# Minibinder edits against programmed cell death protein 6

Programmed cell death protein 6, also called ALG-2, is a calcium-binding protein of the penta-EF-hand family.

Target sequence: MAAYSYRPGPGAGPGPAAGAALPDQSFLWNVFQRVDKDRSGVISDTELQQALSNGTWTPFNPVTVRSIISMFDRENKAGVNFSEFTGVWKYITDWQNVFRTYDRDNSGMIDKNELKQALSGFGYRLSDQFHDILIRKFDRQGRGQIAFDDFIQGCIVLQRLTDIFRRYDTDQDGWIQVSYEQYLSMVFSIV

Starting binder, 91 residues: GEEEEEEEEEFKKELKEIVKIIIDMFEILPKMKPETANEYMLLLQILMNQLIEAIRERDLKDLRELRKFFEQLRKIFEKVLEEEEEEEEQQ

The two are predicted to dock like this:
Amino acid sequence: MAAYSYRPGPGAGPGPAAGAALPDQSFLWNVFQRVDKDRSGVISDTELQQALSNGTWTPFNPVTVRSIISMFDRENKAGVNFSEFTGVWKYITDWQNVFRTYDRDNSGMIDKNELKQALSGFGYRLSDQFHDILIRKFDRQGRGQIAFDDFIQGCIVLQRLTDIFRRYDTDQDGWIQVSYEQYLSMVFSIV
Amino acid sequence: GEEEEEEEEEFKKELKEIVKIIIDMFEILPKMKPETANEYMLLLQILMNQLIEAIRERDLKDLRELRKFFEQLRKIFEKVLEEEEEEEEQQ
């Protein structure tokens, strides 16, 4: 495959990647209860956003928060219960481990070269110019670098686009032929 | 007045104790295995974000509750470090 791998990123699908052990469930439950401000038993996107940090003293990317919640919300309730929250927690920590591998100066930001290294390690083979496009699209801070929360969002969108492309790339040669309506259907499945 | 001064002093006292606990935990983090440190740093970040909100709202009751959570987390940090050091000694 010229442009992508079979399973980019630290994990595929809704579950967390295999790896690090969860912390003490009793303490994590107590933290859950503090984040769940309305005591509904479900952490909303607003509550999760307020709990998270991107390392840059700006609000955590709300689109990323909603994307993560939608991955773990098995009841379509626009939030996560405690069991689902433990998956969210592990997913975020797995991405933190990946991000730190490439954020060599621990600035909380990765530059274009570090992004290229990360995506190449995930099995993508994309042009130098395409990485400029990714930074321009996902760098909400406008510094020519990508913070942790924006990096996750870029990877989520790239994975979604790749999964959709793969559905039409039946011979896996990195090329597809689609009608105008098929193209519209592909775009609208993501937007 | 005197009541406002007493509340402000109590708030500063609680905050000072929380800061001591946070400093202790930042001294422990570098001694942990990197994967372990990353997992516990997320928990610390969650509590620190809630601390910032309690400070902005001047919420002494929430600050006292948060102090208990920071104390619990520090104990977890100390236990994790002890377990990792015991593993090194047995090798």

The site combined a nonpolar surface (target P23, F27, L28, V31, A51, W89 and I92) with polar residues such as target D24, N30 and R34. The starting binder met it with helices 2 and 3.

All structures and effects were computed, by modelling each complex and comparing the interfaces, and none was measured. Each mutant was made from and judged against the parent, the best design up to that point. Edited positions always belong to the binder.

## L43→F + F69→S

With L43→F + F69→S, predicted binding was weaker. Binder L43, in helix 2, had packed against target P23, F27 and W89, and binder F69, in helix 3, against target F27, N30 and R34. The mutant could not be docked reliably. Added bulk at 43 or the lost ring at 69 could have been responsible.

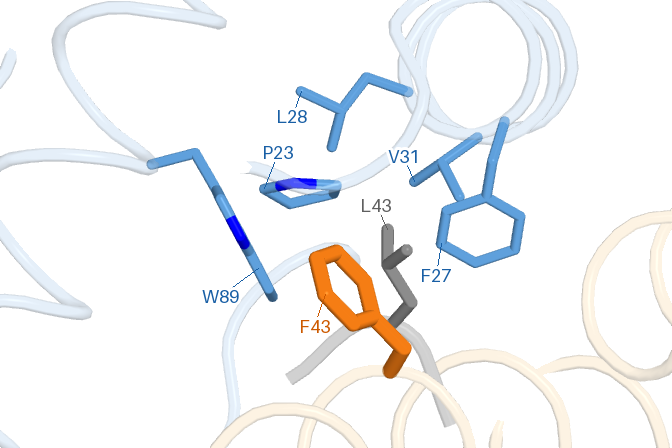
L43→F beside target P23, F27, L28, V31 and W89, with the old side chain gray, the new one orange and target residues blue. Here and below, any dashes link polar atoms that lie close in one sampled model; the description keeps to bonds found in a majority of the models.

## K33→R

K33→R left predicted binding essentially unchanged. Neither side chain at this loop position made lasting contact with the target, and the swap preserved the positive charge.

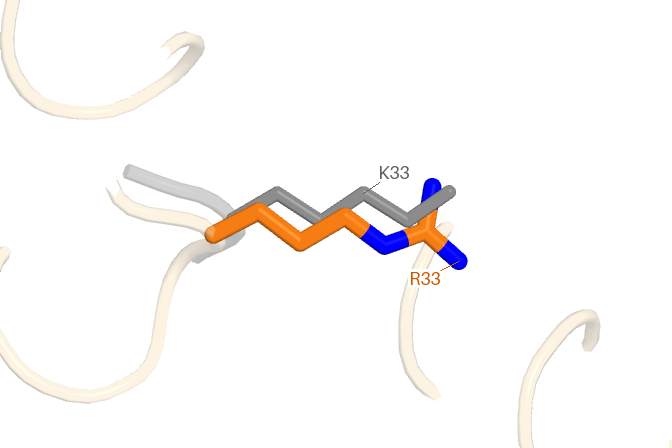
K33→R, with no target residue near enough to draw.

## L47→E

Predicted affinity decreased sharply with L47→E. This helix 2 leucine had only grazed target F27, yet glutamate left no dependable binding pose. A charge may have been costly beside that nonpolar surface, or may have disturbed the binder's own packing.

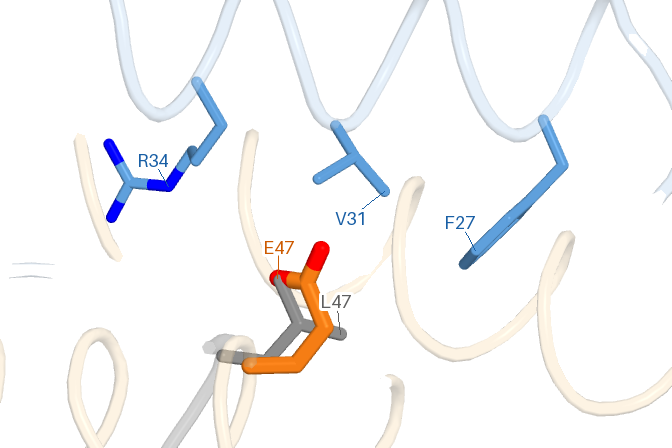
L47→E near target F27, V31 and R34.

## L42→H + L66→E

L42→H + L66→E was predicted to impair binding severely. Binder L42 had rested on target W89, I92 and T93, and binder L66 on target R34. Although glutamate can pair with arginine, no convincing complex emerged. Replacing nonpolar packing with polar groups was a plausible cause, with either edit possibly at fault.

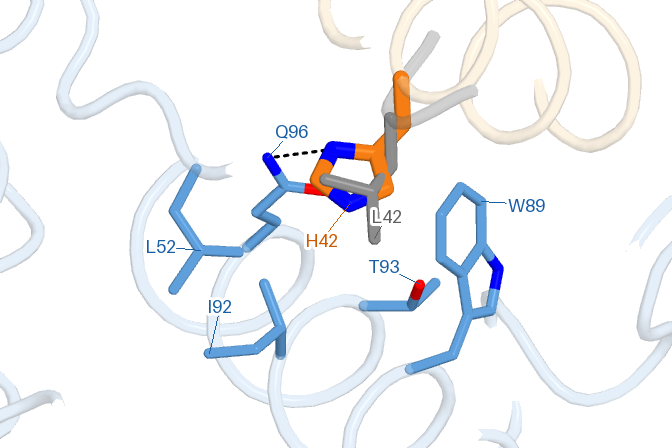
L42→H among target L52, W89, I92, T93 and Q96.

## E39→A + L42→V

E39→A + L42→V was predicted to improve binding, and became the parent. Binder E39 had lain against target A20, W89 and T93, whereas alanine kept only W89. Valine at 42 held target W89 and I92 but let go of T93. Smaller, uncharged side chains may have seated helix 2 better against the tryptophan, though neither edit was tried alone.

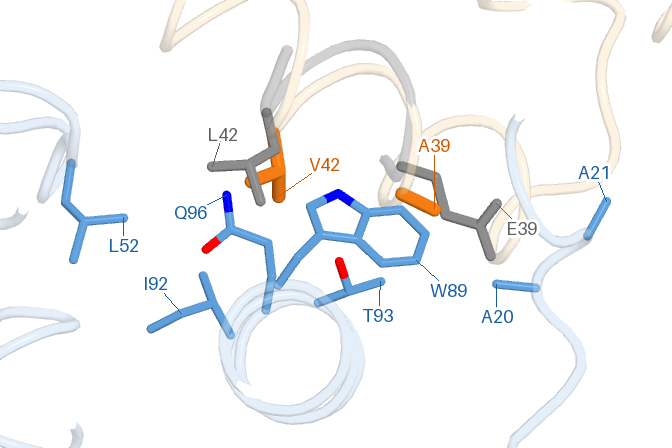
E39→A + L42→V with target A20, A21, L52, W89, I92, T93 and Q96.

## M41→Y + D62→E

Predicted affinity held about level with M41→Y + D62→E, and the parent stayed. Binder M41 had no stable target contact, and tyrosine merely brushed target Q96. Glutamate at 62, in helix 3, preserved aspartate's salt bridge to target R34, suggesting that either acid could serve. Elsewhere, binder E53 gained a salt bridge to target K37, while binder E65 lost its bridge to target R34.

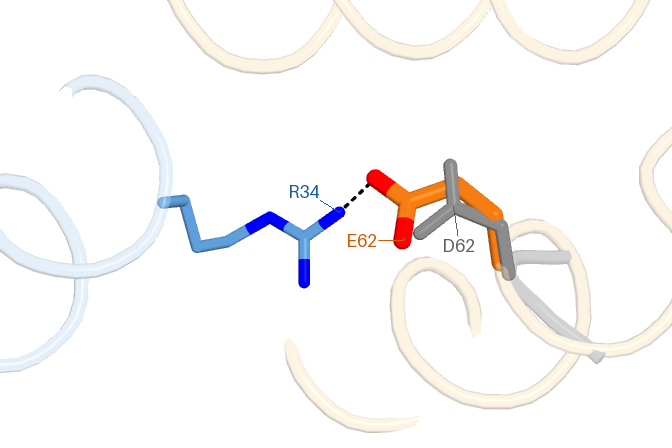
D62→E beside target R34.

## E35→S + L43→E

For E35→S + L43→E, predicted binding was much weaker. Binder E35, in helix 2, had only skimmed the target, while L43 sat against target P23, F27 and W89. The mutant had no trustworthy pose. Burying a carboxylate among those rings was the likelier problem, although serine's effect was not separated.

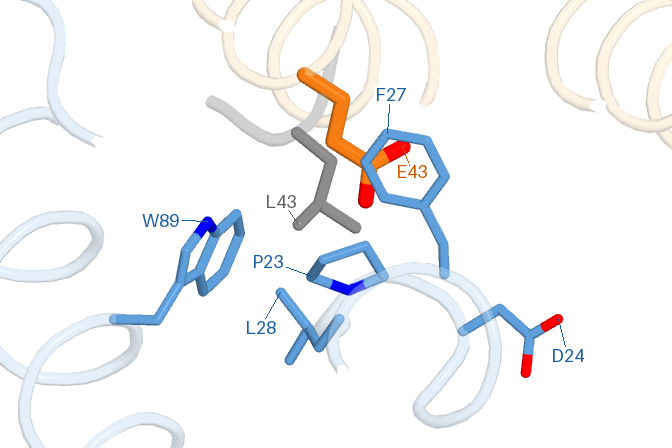
L43→E among target P23, D24, F27, L28 and W89.

## L73→Y + I76→P

L73→Y + I76→P made little difference to predicted binding and was not kept. Both helix 3 residues had packed on target F27. Tyrosine retained that packing and added hydrogen bonds to target N30 and the backbone of target S26. Proline, which tends to disrupt helices, lost contact, and binder Q72 also left target F27. Gains and losses may have cancelled.

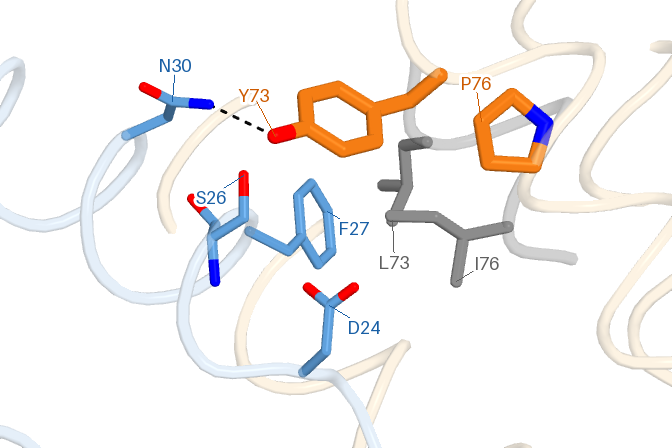
L73→Y + I76→P near target D24, S26, F27 and N30.

## L73→A

On its own, L73→A decreased predicted affinity. Alanine still touched target F27, but a methyl group presumably covered the ring less well than leucine had. The salt bridge between binder E65 and target R34 also disappeared.

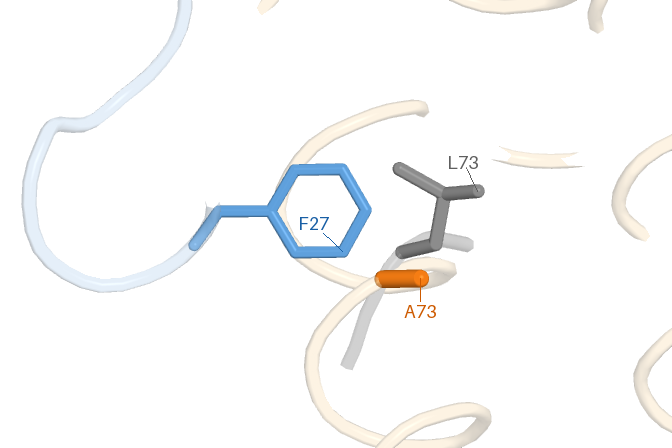
L73→A beside target F27.

## F69→M

Predicted binding was stronger with F69→M, which was carried forward. Phenylalanine had packed on target N30 and R34, and methionine reached target V31 as well. Binder L43 also gained target L28, and binder Q72 hydrogen-bonded to target N30. A flexible nonpolar chain seemed to fit this target helix better than a rigid ring.

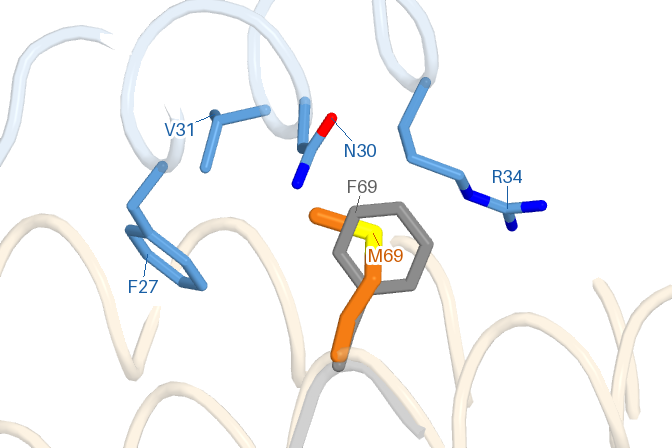
F69→M with target F27, N30, V31 and R34.

## I46→L + D62→Y

I46→L + D62→Y brought a large decrease in predicted affinity. At 46, in helix 2, leucine kept target A51 but traded V31 for L52. Tyrosine at 62 packed on target R34 without replacing aspartate's salt bridge. Since glutamate had been tolerated there, the missing charge was a reasonable suspect, but so was the altered branching at 46.

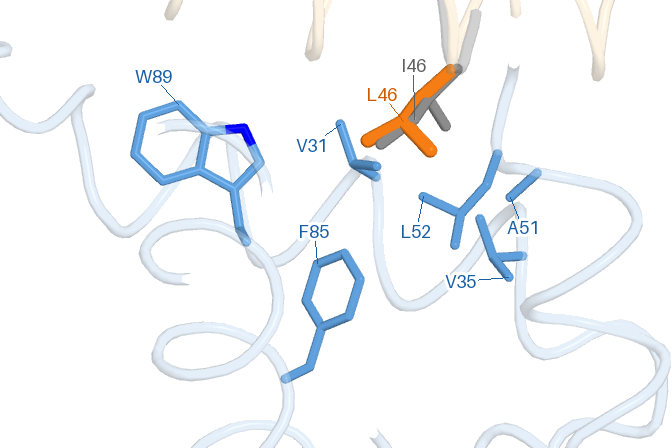
I46→L among target V31, V35, A51, L52, F85 and W89.

## A39→R + Q45→E

A39→R + Q45→E was predicted to impair binding. Arginine kept alanine's contact with target W89, added T93 and formed a salt bridge with D94, but came close to the positive target K90. Position 45, in helix 2, packed on target S53 before and after. Repulsion, bulk at 39 or the new charge at 45 may have outweighed the salt bridge.

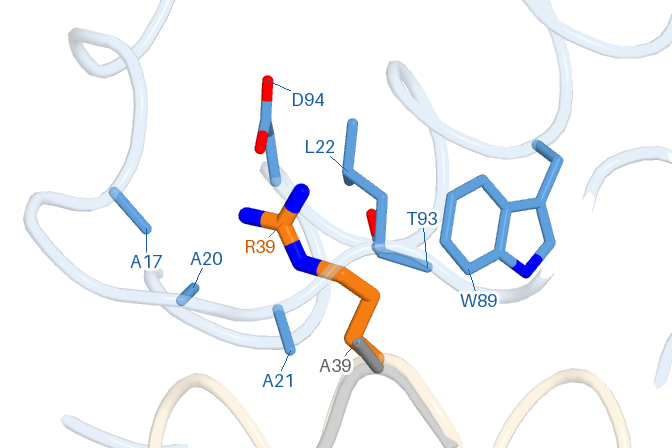
A39→R with target A17, A20, A21, L22, W89, T93 and D94.

## E35→K + L73→Q

Predicted affinity increased with E35→K + L73→Q, making this mutant the parent. Position 35 barely met the target with either charge. Glutamine at 73 kept leucine's packing on target F27 and added hydrogen bonds to that residue's backbone and to target N30. Binder M25, in helix 1, now reached target F27, and binder Y40, in helix 2, bonded to the backbone of target D24, although binder M69 left target N30. The contacts pointed to glutamine, but lysine could have contributed.

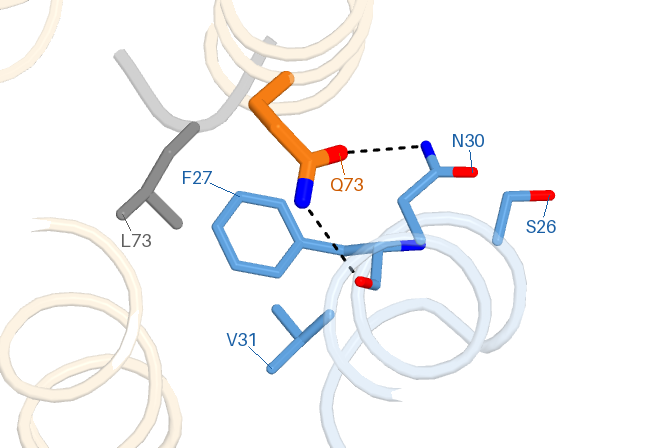
L73→Q near target S26, F27, N30 and V31.

## L43→W

L43→W made predicted binding far weaker. In this parent, leucine nestled among target P23, F27, L28, V31 and W89. Tryptophan gave no reliable pose, probably because it was too large for the space, despite being hydrophobic.

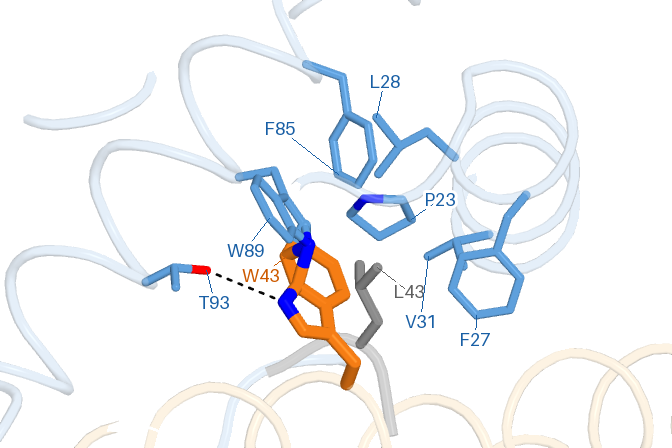
L43→W among target P23, F27, L28, V31, F85, W89 and T93.

## M25→Q + Y40→M

M25→Q + Y40→M was predicted to impair binding substantially. Glutamine at 25 lost methionine's contact with target F27. Methionine at 40 kept target P23 but gave up tyrosine's packing on F27 and its hydrogen bond to the D24 backbone. The backbone of binder A39 also lost its bond to target W89. Both edits uncovered target F27, which may explain the size of the drop.

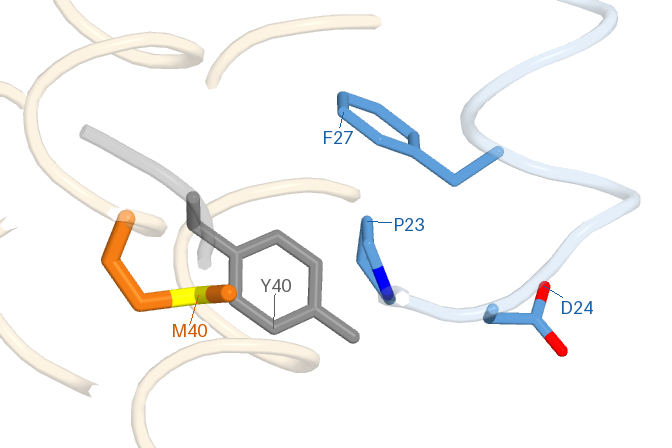
Y40→M beside target P23, D24 and F27.

## Y40→R + Q73→N

Predicted affinity decreased steeply with Y40→R + Q73→N. Arginine only grazed target D24 and F27, replacing neither tyrosine's packing nor its hydrogen bond. Asparagine, a carbon shorter than glutamine, still touched target F27 but lost the bonds to its backbone and to target N30, apparently for lack of reach. Either loss could have dominated.

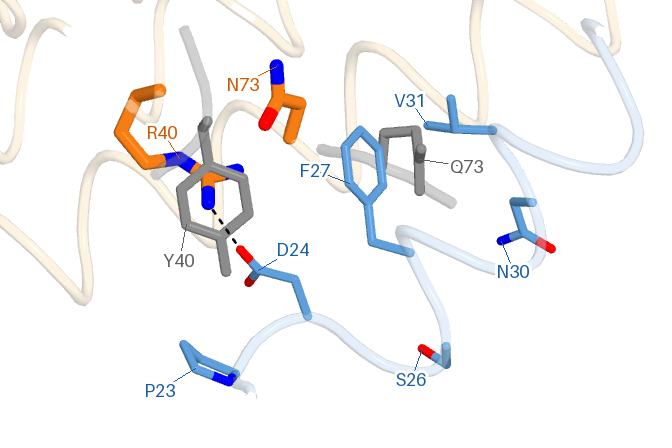
Y40→R + Q73→N with target P23, D24, S26, F27, N30 and V31.

## L43→Q + E53→Q

With L43→Q + E53→Q, predicted binding was very much weaker. Of leucine's nonpolar partners, glutamine kept only target F27, and the binder shifted on the target. Binder E53, in helix 2, had lightly touched target K37 and Q50, and its replacement made no steady contact. A polar amide in the hydrophobic pocket at 43 was the more probable cause.

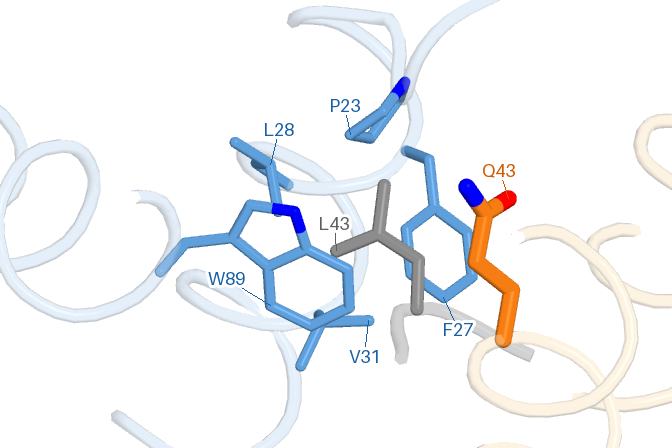
L43→Q among target P23, F27, L28, V31 and W89.

## The best design and what the target favored

The best design carried E35→K + E39→A + L42→V + F69→M + L73→Q. Its complex was modelled with confidence, and its predicted binding was far stronger than the starting binder's.

Final sequence: GEEEEEEEEEFKKELKEIVKIIIDMFEILPKMKPKTANAYMVLLQILMNQLIEAIRERDLKDLRELRKMFEQQRKIFEKVLEEEEEEEEQQ

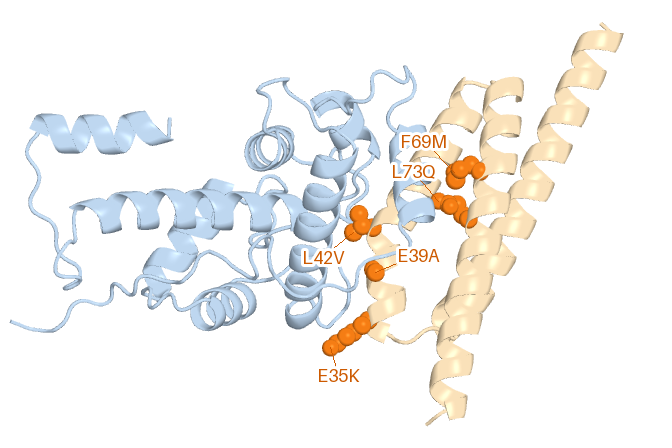
The final complex, with the target pale blue, the binder pale orange and side chains that differ from the start as orange spheres.

The predictions favored a closely fitted nonpolar face on binder helix 2. Leucine suited position 43, where every mutant carrying an aromatic, acidic or amide side chain fared worse. Binder L47 and I46 extended that face over target F27, V31 and A51, while the small pair A39 and V42 suited the region around target W89 and I92.

Around target F27, the models preferred packing combined with hydrogen bonds, as supplied by binder Y40 and Q73, with M25 alongside. They also favored flexible methionine at 69 and an acid at 62 facing target R34. Several of these preferences rested on paired edits and were therefore less certain.

The predictions argued against extra bulk at 43, charged or polar groups on the nonpolar face, a short side chain at 73, and any loss of cover over target F27.